Mutating a minibinder against a gammaproteobacterial ATPase

The binder covers a mostly helical surface of an ATPase from Gammaproteobacteria, where a stretch from the first half of the chain lies beside the C-terminal end. Nonpolar side chains share this surface with glutamates and arginines.

Target sequence: MDIRTFGELIEWTRDLHKNLAECLGHCATRHEEERATALLEYLSSHESELARIVDEFEHQSASNTLETRVYDYLKHNPIKTHRTCDEPYAKQDFQGIYREVMDFHEQVMDLYRNLWEKAEIPEARELLGGLLDMEKNESMRLARQIGRMDDL

Starting binder, 94 residues: RRRFRFFSRGGRSSLRAAFIELIRAADSGSSPEDIIAGIRRAFQAIARSGASSRAIYQLKFVVVRVLEDMSPEDRRRVRESFREQLRRVRRRAR

Predicted complex (target, then binder):
Amino acid sequence: MDIRTFGELIEWTRDLHKNLAECLGHCATRHEEERATALLEYLSSHESELARIVDEFEHQSASNTLETRVYDYLKHNPIKTHRTCDEPYAKQDFQGIYREVMDFHEQVMDLYRNLWEKAEIPEARELLGGLLDMEKNESMRLARQIGRMDDL
Amino acid sequence: RRRFRFFSRGGRSSLRAAFIELIRAADSGSSPEDIIAGIRRAFQAIARSGASSRAIYQLKFVVVRVLEDMSPEDRRRVRESFREQLRRVRRRAR
């Protein structure tokens, strides 16, 4: 897909979260280790919620903001993720799964941050700032939750 | 903010119900005492369903979410109650 506008960008990133959620959920049905299976189920739900939240940003944004052209950061800085779900998480341990999902989130935050730095229109900058803040806050929340698992 | 689904569709209905009620109690601002009672009921449901490790880890994920909005004091109280219930389930399973 050729991404030319903020609306297309938001839909594309929503779909990244949705596709990750679906793959994590599928891998949960294939994984042999129960702790990792529970993590995959949790992360799948987490990514589904993120997709919904990203979609809500689009629905709450003005049409002229969504039609604004976006700087082509992705052409030179593609997000590294699994293109298809060939069960990449089904053989990874808990820590490997966690690190890959956190790396994906870091890449999405880098995307939003770089676009925010280049945004010239105040409404577009506000939209990107909101998306970046949302992703950052959810990533920190996930990290705290995983850290607290050891204290239970 | 909409609650997300924590468990797969194939989870046991009484276990799923106990986890959902615990999440709802936490989201509604229930007291630590009500949360502790909810955790106890969730462990009872786990015990009735065979006390699988998967169910225990699923409950851990629910509880860490519940702990996010609690004060440090309330988190300690809830954690201690959780640990006591977990020890009881593990002793019975051995």
């Amino acid at each position: 897909m050729d991404i030319r506008t903020f609306g297309e960008l938001i839909e594309w990133t929503r779909d990244l979260h949705k596709n990750l959620a679906e793959c994590l959920g599928h891998c949960a049905t294939r994984h042999e280790e129960e702790r990792a299976t529970a993590l995959l189920e949790y992360l799948s739900s987490h990514e589904s919620e993120l997709a919904r939240i990203v979609d809500e940003f689009e629905h709450q944004s003005a049409s002229n903001t969504l039609e604004t052209r976006v700087y082509d950061y992705l052409k030179h800085n593609p997000i590294k993720t699994h293109r298809t779900c060939d069960e990449p998480y089904a053989k990874q341990d808990f820590q490997g799964i966690y690190r890959e999902v956190m790396d994906f989130h870091e890449q999405v935050m880098d995307l939003y941050r770089n676009l925010w730095e280049k945004a010239e229109i105040p409404e577009a900058r506000e939209l990107l700032g909101g998306l970046l803040d949302m992703e950052k806050n959810e990533s920190m929340r996930l990290a705290r939750q995983i850290g607290r698992m050891d204290d239970l | 903010r909409r609650r997300f689904r924590f468990f797969s569709r194939g989870g046991r209905s009484s276990l799923r119900a106990a986890f959902i009620e615990l999440i709802r109690a936490a989201d509604s601002g229930s007291s630590p005492e009500d949360i502790i009672a909810g955790i106890r009921r969730a462990f009872q449901a786990i015990a009735r369903s065979g006390a699988s490790s998967r169910a225990i880890y699923q409950l851990k994920f629910v509880v860490v979410r519940v702990l996010e909005d609690m004060s440090p004091e309330d988190r300690r109280r809830v954690r201690e109650s959780f640990r006591e219930q977990l020890r009881r389930v593990r002793r019975r399973a051995r």

The binder meets the target through its N-terminal loop and its third and fourth helices. All structures and outcomes here are predicted by computer, and none has been measured in a laboratory. Each trial mutates the incumbent, the best binder so far, and mutations carry forward only when the variant outperforms it.

Trial 1. Problem: In binder helix 3, Y57 rests on target R35 and M149, while E68 touches target R141 and Q145 and forms salt bridges with R144 and R148. What does Y57Q+E68N do? Solution: It underperforms the incumbent in silico. Q57 keeps only target R35, and N68 touches target R144 and hydrogen-bonds to R148. Lost aromatic packing or charge pairing could be responsible, but neither mutation is isolated.

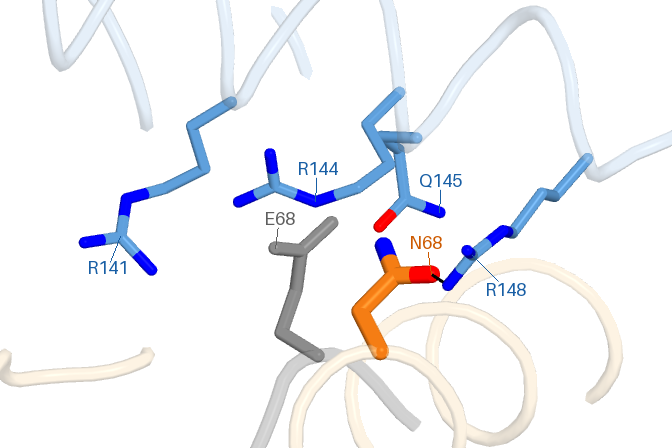
E68N, with the old side chain gray, the new one orange, and target R141, R144, Q145 and R148 blue. Each close-up shows one of several predicted models, with close polar atoms joined by dashes; a bond that most other predictions lack is treated as absent in the text.

Trial 2. Problem: Binder loop residue R2 grazes target E49 and R52. How does R2L fare? Solution: It performs about level with the incumbent. L2 settles against target H46, apparently too peripheral a contact to matter.

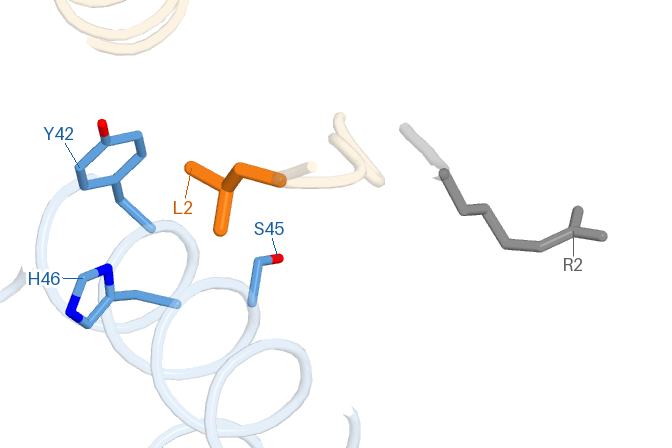
R2L near target Y42, S45 and H46, with the old binder overlaid on the new pose.

Trial 3. Problem: Binder E68 pairs its charge with target R144 and R148. What follows from E68L? Solution: Computed performance is essentially unchanged. L68 lies against target R141, R144 and Q145, with a backbone hydrogen bond to R144. Packing along the arginine stems may compensate for the salt bridges.

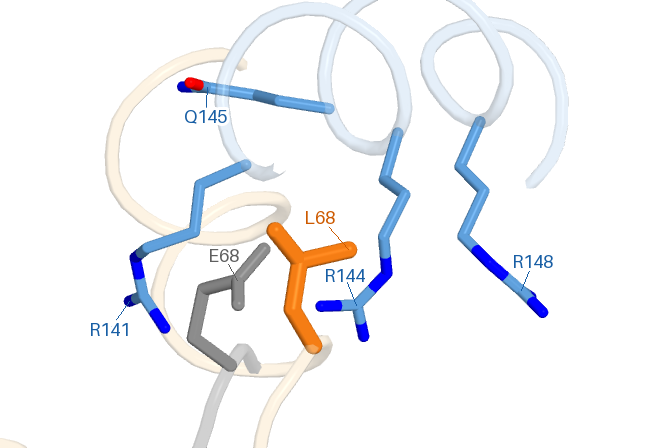
E68L among target R141, R144, Q145 and R148.

Trial 4. Problem: In helix 3, binder Y57 contacts target R35 and M149, and Q58 hydrogen-bonds to target E41. What is the effect of Y57F+Q58M? Solution: The pair underperforms by a wide margin in silico. No reliable binding pose emerges. Both mutations remove hydrogen-bonding groups, which may matter, but neither can be singled out.

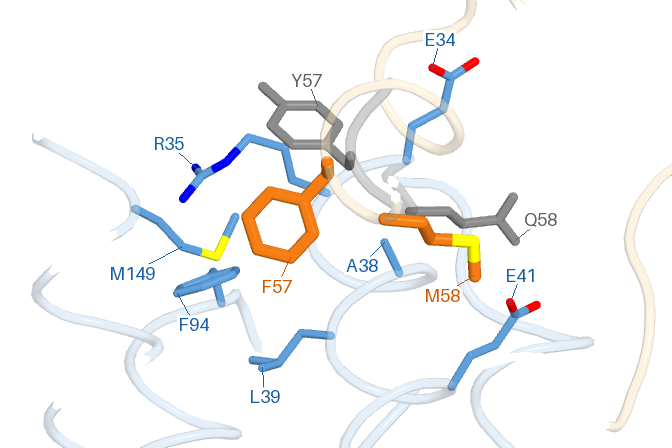
Y57F+Q58M with nearby target residues, including R35, E41 and M149.

Trial 5. Problem: Binder R1, at the loop's tip, brushes target E49, and K60 in helix 3 lies across target M149 and L152. How does R1F+K60A compare? Solution: In silico, it underperforms. F1 finds no lasting partner, and A60 retains target M149 but loses L152. Shortening the lysine plausibly costs packing, although R1F may contribute.

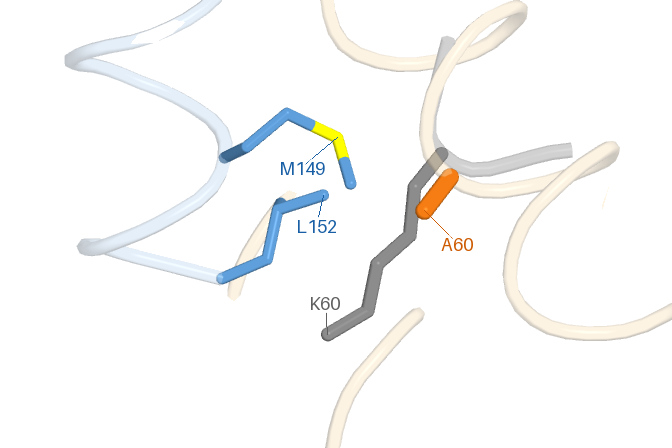
K60A beside target M149 and L152.

Trial 6. Problem: In helix 4, binder R75 leans on the like-charged target R148, and R83 hydrogen-bonds to the backbone of target D151. What comes of R75K+R83Q? Solution: This variant underperforms in silico. Q83 preserves the hydrogen bond, while K75 stays near target R148 without packing against it, and binder E68 loses its bridge to that arginine. Repulsion without compensating contact is one possible cause.

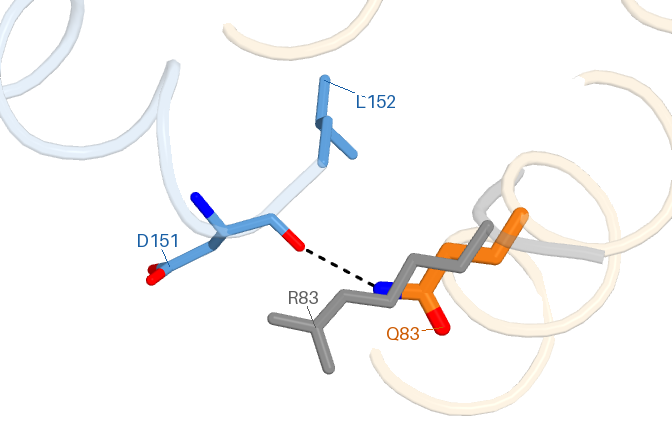
R83Q beside target D151 and L152.

Trial 7. Problem: Binder F61, in helix 3, sits among target A38, L39, Y42, I146 and M149. What happens with F61L? Solution: It underperforms heavily in silico. The binder can no longer be placed with confidence, perhaps because leucine cannot fill the nonpolar hollow that the ring spans.

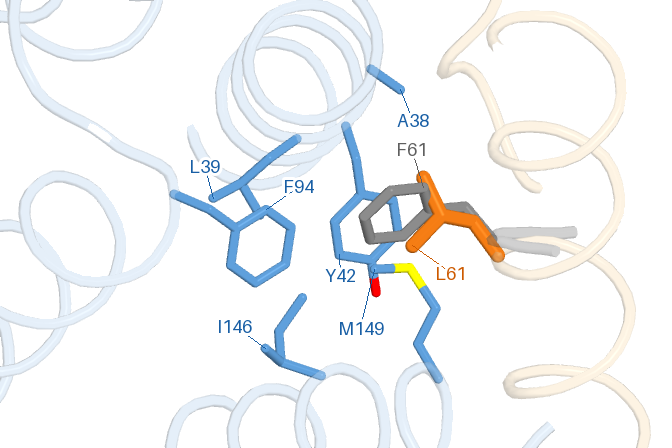
F61L amid target A38, L39, Y42, F94, I146 and M149.

Trial 8. Problem: In the binder loop, R2 skims target E49 and R52, and F6 has no consistent partner. Where does R2K+F6K land? Solution: It roughly ties with the incumbent. Neither lysine engages the target steadily, which probably explains the indifference.

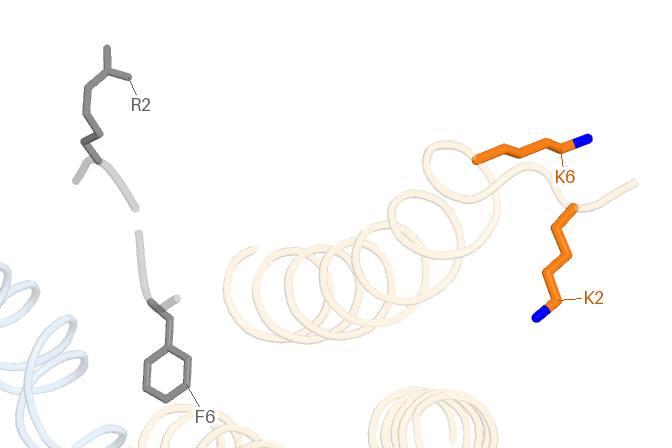
R2K+F6K, with the old binder overlaid on the new pose and no target residue near enough to draw.

Trial 9. Problem: Binder loop residue F4 rests against target Y42 and S45. What does F4Y bring? Solution: The prediction hardly moves. Y4 hydrogen-bonds to target E138 in place of the earlier packing, seemingly an even exchange.

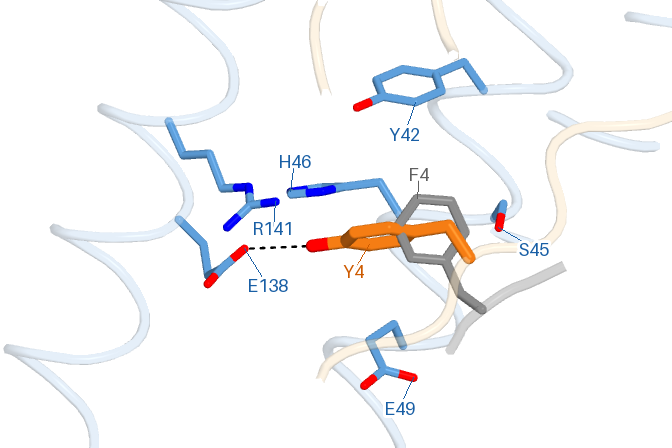
F4Y with target residues including Y42, S45 and E138.

Trial 10. Problem: Binder R2 lightly contacts target E49 and R52, while F82 in helix 4 presses on target L152. How does R2Q+F82L perform? Solution: It underperforms severely in silico. There is no trustworthy pose to inspect. Earlier tolerance at position 2 casts suspicion on the lost ring at 82, without proving it responsible.

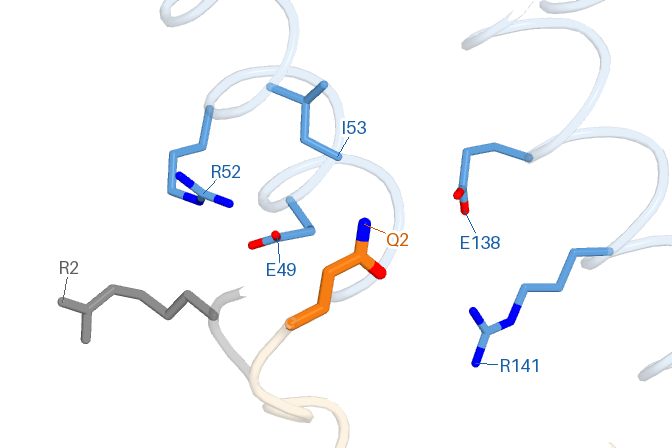
R2Q with target residues including E49 and R52.

Trial 11. Problem: Binder R65, in helix 3, sits close to target R141, which is also positive. What results from R65Q? Solution: It outperforms the incumbent by a wide margin in silico and replaces it. Q65 packs against target Y42, and the binder loop gains hydrogen bonds from R3 to target R141 and from R5 to target H46. Binder E68 loses its bridges to target R144 and R148. Relief of charge repulsion is the likely benefit, possibly helped by the new contacts.

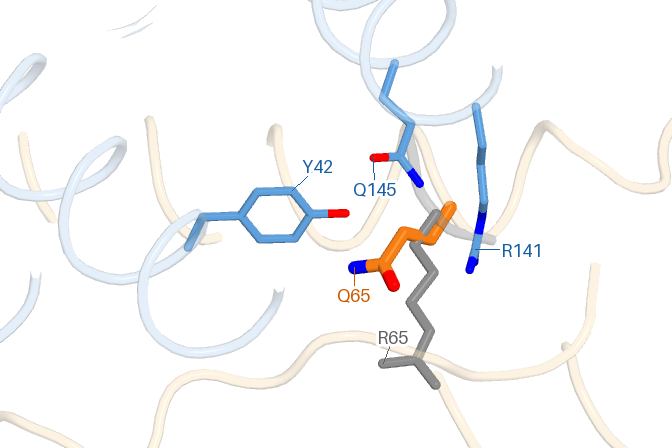
R65Q near target Y42, R141 and Q145.

Trial 12. Problem: Binder R83 donates a hydrogen bond to the backbone of target D151. What does R83I change? Solution: The variant is on a par with the incumbent. I83 only grazes target D151, but binder R79 now bonds to that backbone and may cover the loss.

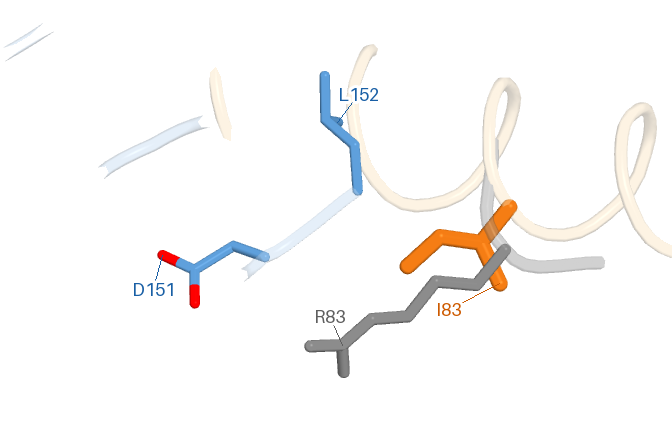
R83I beside target D151 and L152.

Trial 13. Problem: Binder R54, in helix 3, touches target E34 and T37, with a backbone hydrogen bond to E34 and a salt bridge to E41. Binder L86, in helix 4, makes no stable target contact. How does R54L+L86K fare? Solution: It outperforms in silico, so both mutations join R65Q in the incumbent. L54 nestles against target E34, T37 and A38, and K86 hydrogen-bonds to the backbone of target L152. Nonpolar packing, a positive group at the target's chain end, or both could explain the gain.

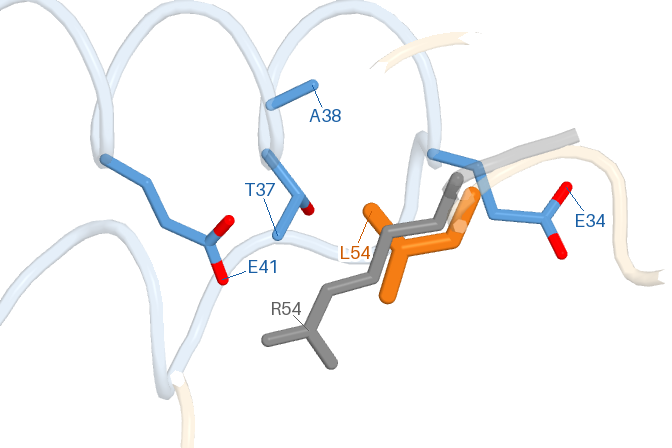
R54L beside target E34, T37, A38 and E41.

Trial 14. Problem: Binder V64, in helix 3, contacts target Q145, R148 and M149, and R79, in helix 4, lies along target D151 and L152. What does V64A+R79K do? Solution: It comes out about even. A64 loses target Q145, while K79 forms a salt bridge with target D151 and still touches L152. Small gains and losses may cancel.

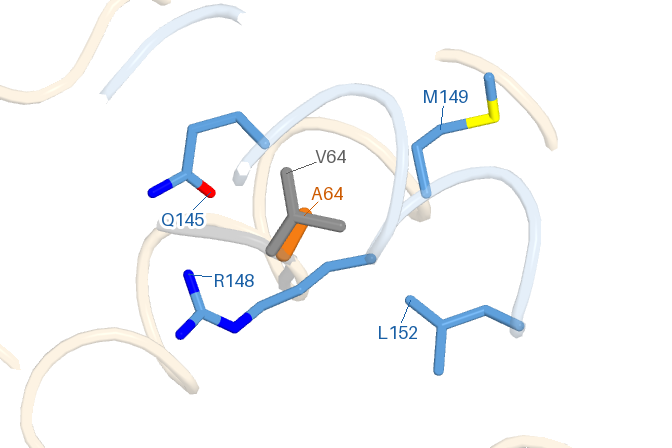
V64A near target Q145, R148, M149 and L152.

Trial 15. Problem: Binder F61 still contacts target A38, L39, Y42, I146 and M149. How does F61L behave in the present incumbent? Solution: In silico, it again underperforms greatly. This time a pose shows L61 reaching only target A38 and M149, supporting the idea that leucine underfills the hollow.

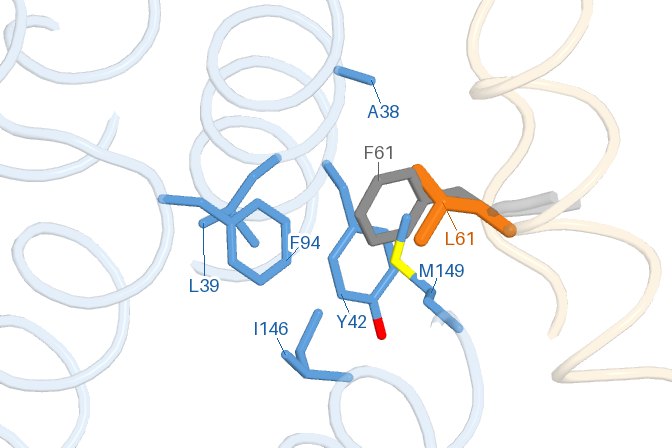
F61L amid target A38, L39, Y42, F94, I146 and M149.

Trial 16. Problem: Binder F82 sits against target L152. What is the result of F82W? Solution: The tryptophan variant underperforms in silico. W82 still touches target L152, and contacts elsewhere are both gained and lost, leaving no clear explanation.

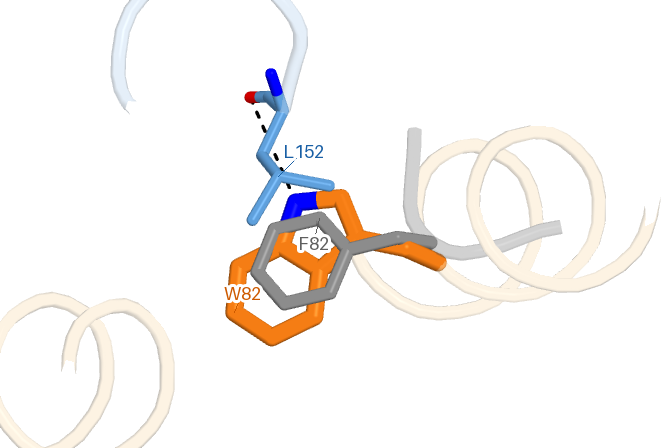
F82W beside target L152.

Trial 17. Problem: Binder V63, in helix 3, also touches target L152. How does V63I compare? Solution: It makes no appreciable difference. I63 keeps the contact, suggesting room for an extra carbon but little use for it.

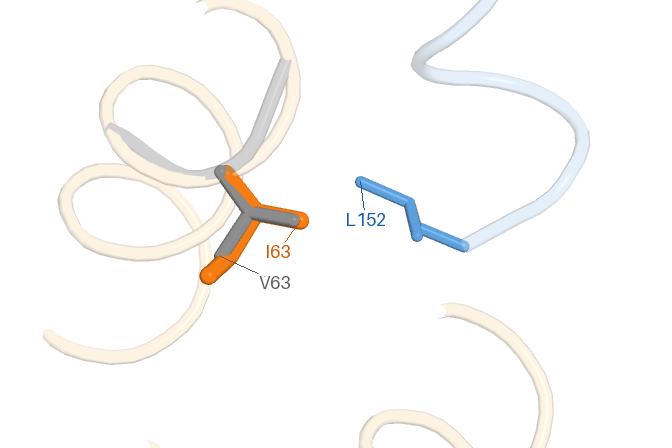
V63I beside target L152.

Trial 18. Problem: Binder V64 meets target Q145, R148 and M149. What does V64A do alone? Solution: It roughly matches the incumbent. A64 gives up target Q145, but binder Q65 gains a backbone hydrogen bond to it and binder L67 reaches target R148, which may compensate.

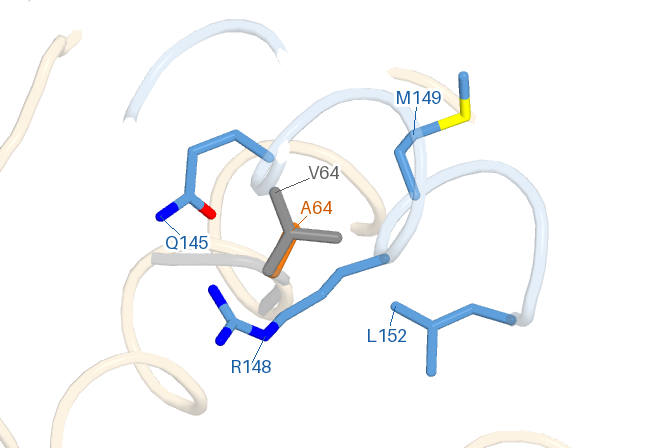
V64A near target Q145, R148, M149 and L152.

The best design overall carries R54L+R65Q+L86K. It far outperforms the starting binder in silico, and its interface is predicted with confidence.

Final sequence: RRRFRFFSRGGRSSLRAAFIELIRAADSGSSPEDIIAGIRRAFQAIARSGASSLAIYQLKFVVVQVLEDMSPEDRRRVRESFREQKRRVRRRAR

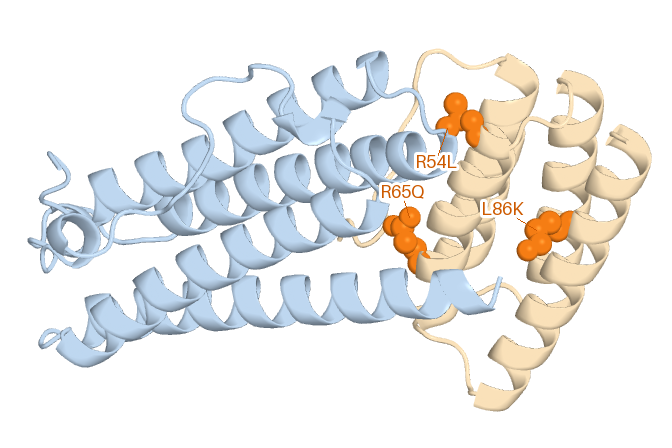
The final complex, with the target pale blue, the binder pale orange and the mutated side chains as orange spheres.

The predictions favor a binder anchored by phenylalanine at position 61, filling the hollow formed by target A38, L39, Y42, I146 and M149. At binder position 65, beside target R141, they strongly prefer neutral glutamine to arginine. They also favor phenylalanine at 82 against target L152, and leucine at 54 together with lysine at 86, a benefit seen only as a pair.

Binder Y57, Q58, K60 and R75 seem worth keeping for their polar groups and packing, though that evidence comes from paired mutations. Binder positions 2, 4, 6, 63, 64, 68, 79 and 83 each tolerate some substitution without predicted gain. The changes to avoid, on these predictions, are shrinking the ring at 61 to leucine, resizing the one at 82, and restoring positive charge at 65.